# Designing a minibinder for DinB

The target is the damage-inducible protein DinB from the FCB group.

Target sequence: MTLADRYRRWFEFEQDAHARVLASLDTVSLKNRDEQAFLESVELYAHMMSARLFWLYRFGVTELGPKGLFPTGVSLEELEDVAADTHATWADYLDRLDQAELDRIFEYKSEEGEVYSNSVEDILTQLFHHSAYHRGQIASRLKSLGGTPEPTDFVFWARTQVG

Starting binder sequence: SRFPLLGEPIDQADARAIYRRSGLPLRVWGYPDPEDDSEFQFLLISYEGEDYIAVLEFGTSDLSVYPATPEVLERLRAFLGVR

All structures here are computer models, and every effect on binding is predicted from them rather than measured.

## The loops and the sheet

What happens when two binder loops receive the swaps L24F and F58M?

Predicted binding is weaker, so the starting design stays. L24 lay against target Y93, R96 and E101, while F58 touched target F54, Y57 and P66. The variant cannot be placed confidently on the target, and neither swap can be blamed alone.

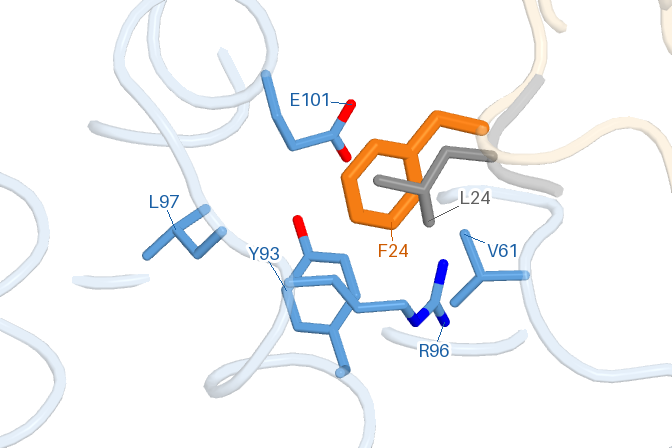
L24F near target Y93, R96 and E101, with the old side chain gray, the new one orange and target residues blue. Throughout, dashed lines are the polar contacts of just the one model drawn; the text counts only contacts that most of the models share.

How does the binder fare with R27H in its first strand and L43R in its second?

It is predicted to bind more tightly, and both swaps are kept. H27 gives up a salt bridge to target E107, and binder Y19 and R20 lose polar contacts with target E63. However, R43 retains leucine's contact with target G60 and adds hydrogen bonds to the backbone of target Y57 and T62. Arginine suits exposed carbonyls, so these bonds may outweigh the losses, though this step does not separate the swaps.

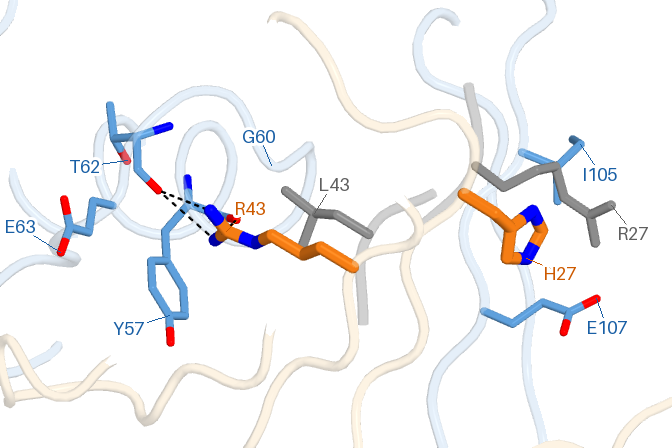
L43R and R27H with target Y57, G60, T62 and E107.

What does the binder loop swap F58I do?

It comes out ahead in the prediction and carries forward. Like phenylalanine, isoleucine touches target F54, Y57, G65 and P66, and its backbone hydrogen-bonds to Y57. Elsewhere, binder H27 and V28 gain packing against target E107 and F106, respectively. The smaller hydrophobic group may let the binder settle better, but its unchanged contacts do not explain the gain.

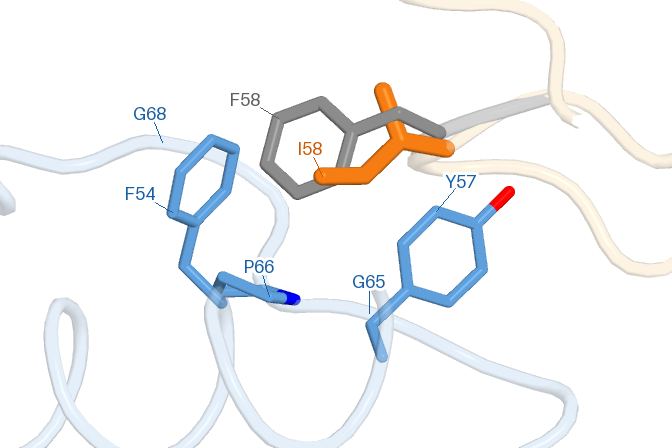
F58I among target F54, Y57, G65 and P66.

What follows from L56F in the binder's third strand and G59L in the adjoining loop?

Predicted binding is far weaker than for the best design so far, and both are dropped. F56 adds target Y57 to leucine's contact with E63, and L59 reaches target K67 where glycine had no steady partner. Binder Q41, meanwhile, loses a hydrogen bond to the backbone of target Y57. The added bulk or the loss of glycine's flexibility may cost more than the new contacts repay.

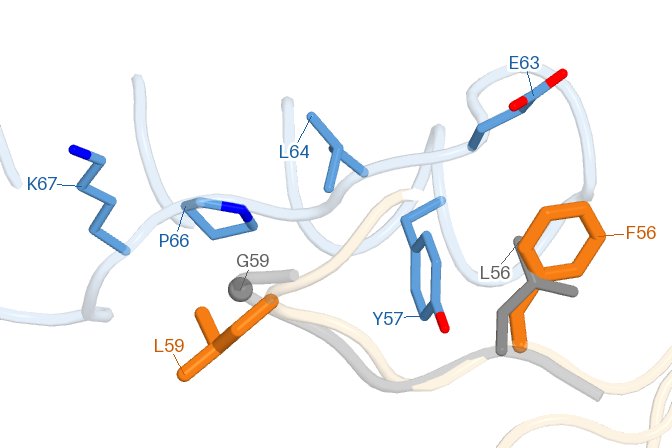
L56F and G59L with target Y57, E63 and K67.

## The paired strand and the target loop around G60

How does G30E, in the binder's first strand, affect the design?

The variant is expected to be a far weaker binder, so glycine stays. G30 makes backbone hydrogen bonds with target E107 and K109, pairing the strands. With glutamate, no reliable complex emerges, perhaps because a long, charged side chain crowds that junction.

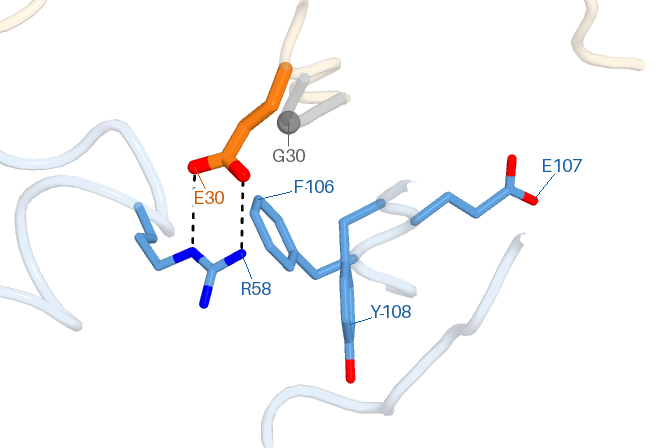
G30E beside target R58, F106, E107 and Y108.

What about P25I, in the binder loop leading into that strand?

It falls far behind in the prediction and is discarded. Proline rests against target G60, whereas the isoleucine variant has no dependable placement. Proline's ring restricts the backbone and may hold this loop in shape.

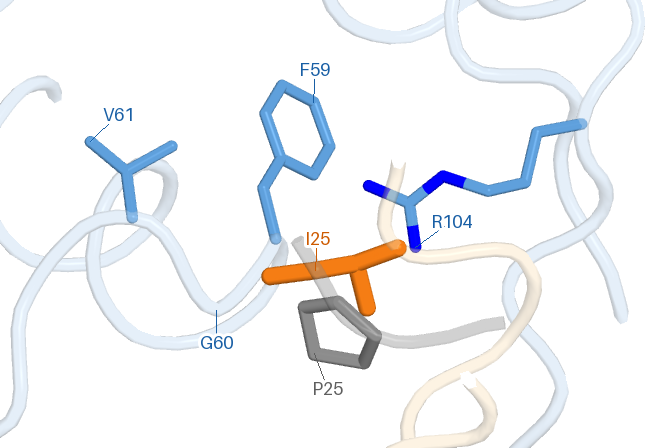
P25I near target F59, G60, V61 and R104.

What is the effect of R43Y in the binder's second strand?

Predicted binding is much weaker, and R43 remains. Arginine hydrogen-bonds to the backbone of target Y57 and T62 and lies against Y57 and G60. The variant's position is uncertain, but a rigid ring bearing a hydroxyl probably cannot reproduce arginine's spread of hydrogen bond donors.

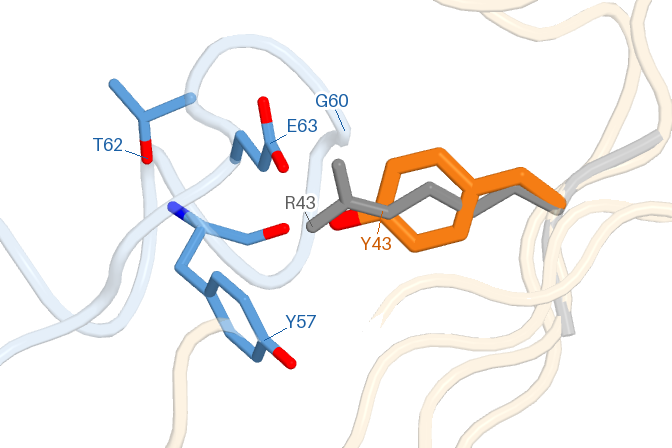
R43Y laid onto the earlier design's pose, with target Y57, G60, T62 and E63.

Where does V28Y, in the first strand, leave the binder?

It is predicted to bind far more weakly, so valine stays. V28 touches target F106 and pairs its backbone with target E107. No convincing complex forms with tyrosine, whose ring may be too large to let the strands meet.

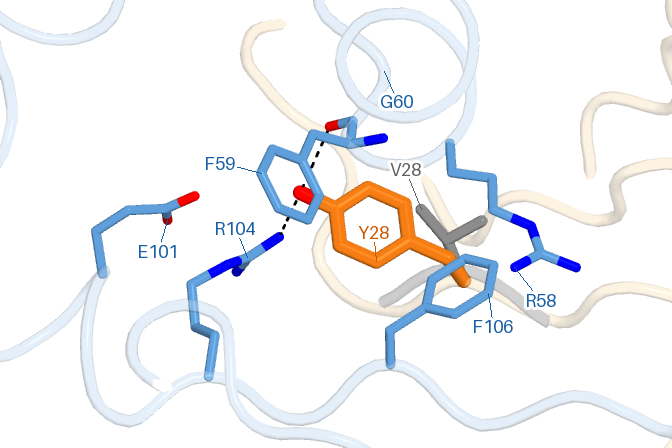
V28Y near target F59, R104 and F106.

What do L26D in the binder's first strand and E57L in its third do together?

The pair comes out behind in the prediction and is not kept. Before and after, position 26 only grazes target R104, and position 57 only grazes target Y57. Binder Q41 loses its hydrogen bond to the backbone of target Y57, which may contribute, but the swapped residues' own contacts explain little.

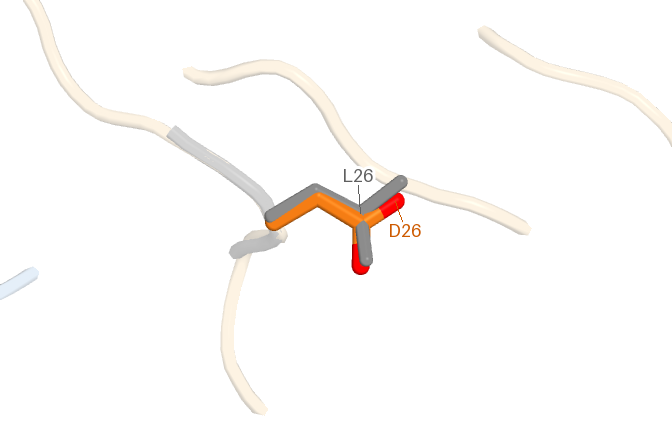
L26D, with no target residue close enough to be drawn.

How does R43V, in the binder's second strand, compare with the best design so far?

A much weaker binder is expected, and arginine is retained. Valine still touches target G60 but cannot donate hydrogen bonds to the backbone of target Y57 and T62. Binder R20 regains its salt bridge with target E63, apparently without compensating. Together with the tyrosine result, this suggests that arginine's hydrogen bonds matter more than simply filling the space.

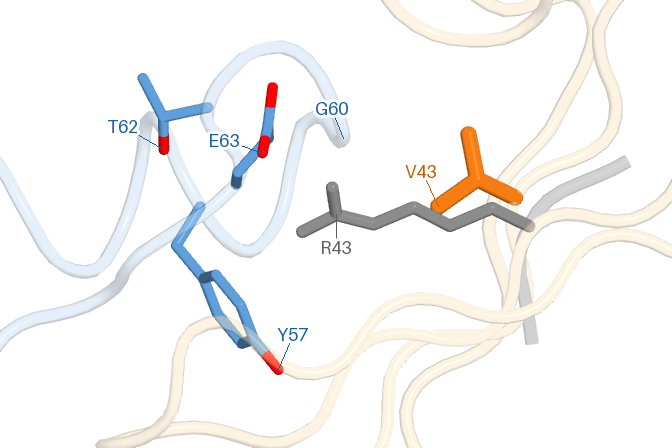
R43V with target Y57, G60, T62 and E63.

## The first strand and its flanks

What does P32E do at the far end of the binder's first strand?

Predicted binding is stronger, and E32 joins the best design so far. Proline only leaned against target K109 and E111. Glutamate forms a salt bridge with target R58, hydrogen-bonds to the backbone of target E111, and touches Y108, S110 and E111. It also has the backbone NH that proline lacks, and its backbone now bonds with that of target K109. Charge matching and longer strand pairing plausibly both help.

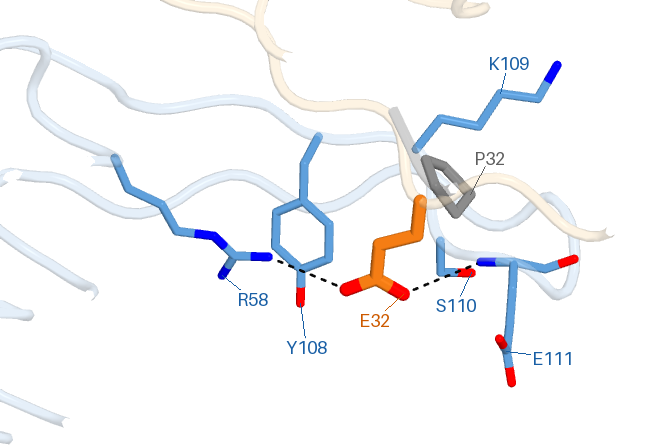
P32E with target R58, Y108, K109, S110 and E111.

With E32 in place, how does the binder respond to V28Y?

Once more it is predicted to bind far more weakly, and valine stays against target F106. The variant again has no reliable placement, suggesting that the added bonds along the strand do not make room for tyrosine.

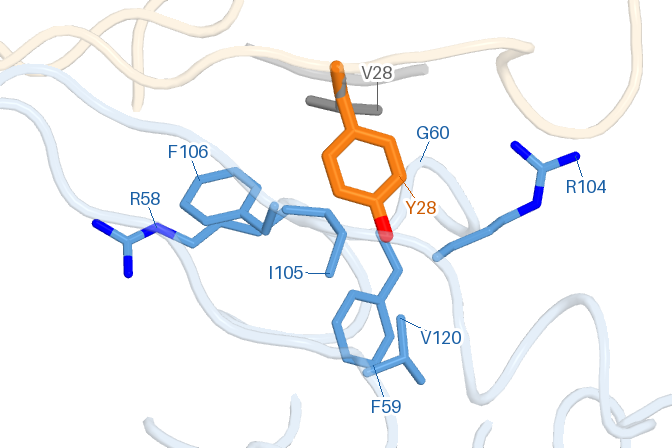
V28Y near target F59, I105, F106 and V120.

What comes of combining the binder's loop swap L24F with the strand swap R43L?

This step lands far behind in the prediction, and neither swap is kept. L24 touched target V61 and R43 bonded to the backbone of target Y57 and T62, but the variant's contacts cannot be assigned confidently. Losing arginine is a likely cause, given the other swaps there, although F24 may also contribute.

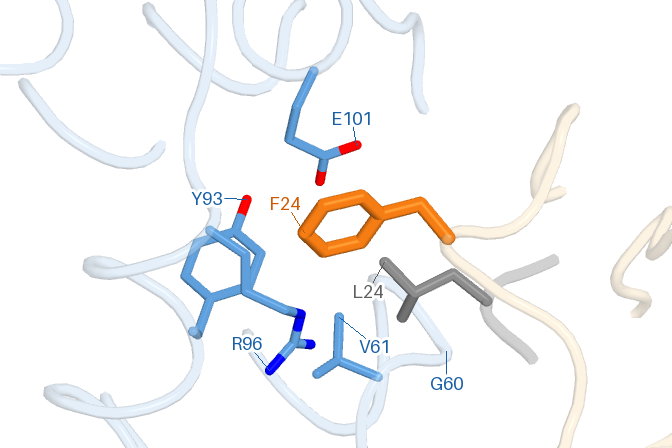
L24F near target G60, V61, Y93 and R96.

How do L24M in that loop and Q41N in the second strand affect the binder?

It is predicted to bind more tightly, and both are kept. M24 touches target V61 as leucine did, and the shorter N41 touches target Y57 as glutamine did. Binder I58 also regains contact with target G65. A subtle improvement in fit is possible, but neither swap can be credited alone.

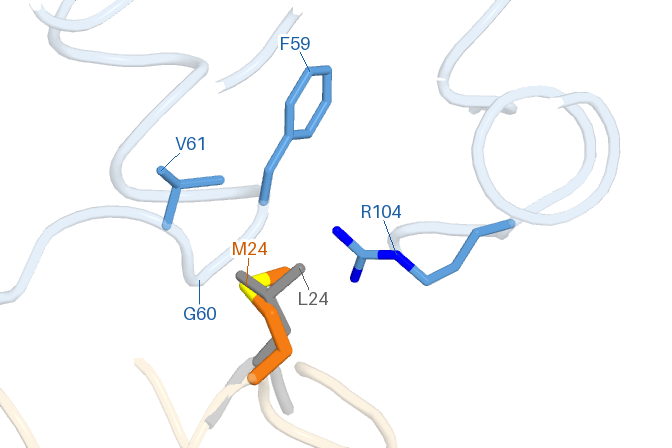
L24M near target F59, G60, V61 and R104.

What results from G30A in the binder's first strand and G81Y in its C-terminal loop?

Predicted binding is weaker, so both glycines stay. A30 keeps the backbone bonds to target E107 and K109 and adds contact with target F106 and Y108. Y81 rests on target V115, which glycine only brushed, and hydrogen-bonds to target E107. Yet binder E32 and V82 lose contact with target Y108 and E107, respectively. The new side chains may displace their neighbors, though their effects are not separated.

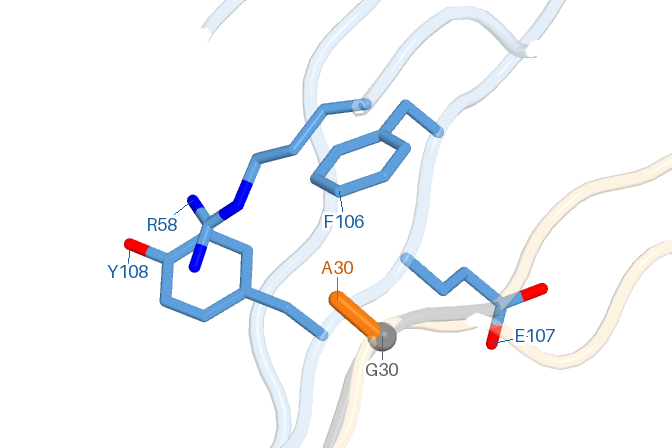
G30A beside target R58, F106, E107 and Y108.

## The whole interface

The best design overall carries L24M, R27H, P32E, Q41N, L43R and F58I. It is predicted to bind far more tightly than the start, with a confidently modelled interface.

Final binder sequence: SRFPLLGEPIDQADARAIYRRSGMPLHVWGYEDPEDDSEFNFRLISYEGEDYIAVLEIGTSDLSVYPATPEVLERLRAFLGVR

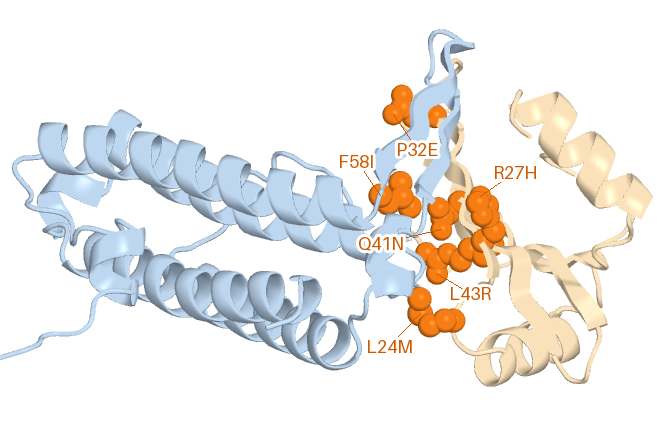
The final complex, with the target pale blue, the binder pale orange and side chains that differ from the start as orange spheres.

The predictions favor a binder strand paired with target E107 and K109, with compact valine at 28, glycine at 30, and glutamate at 32 to extend the pairing and meet target R58. They also favor arginine at binder position 43, bonding to the backbone of target Y57 and T62, and hydrophobic isoleucine at 58, against target F54 and Y57. Proline at binder position 25 appears worth keeping.

They disfavor replacing binder R43 with a hydrophobic or aromatic residue, or placing tyrosine at 28 or glutamate at 30. Extra bulk also calls for caution: the paired swaps at binder positions 56 and 59, and at 30 and 81, make new contacts yet weaken predicted binding.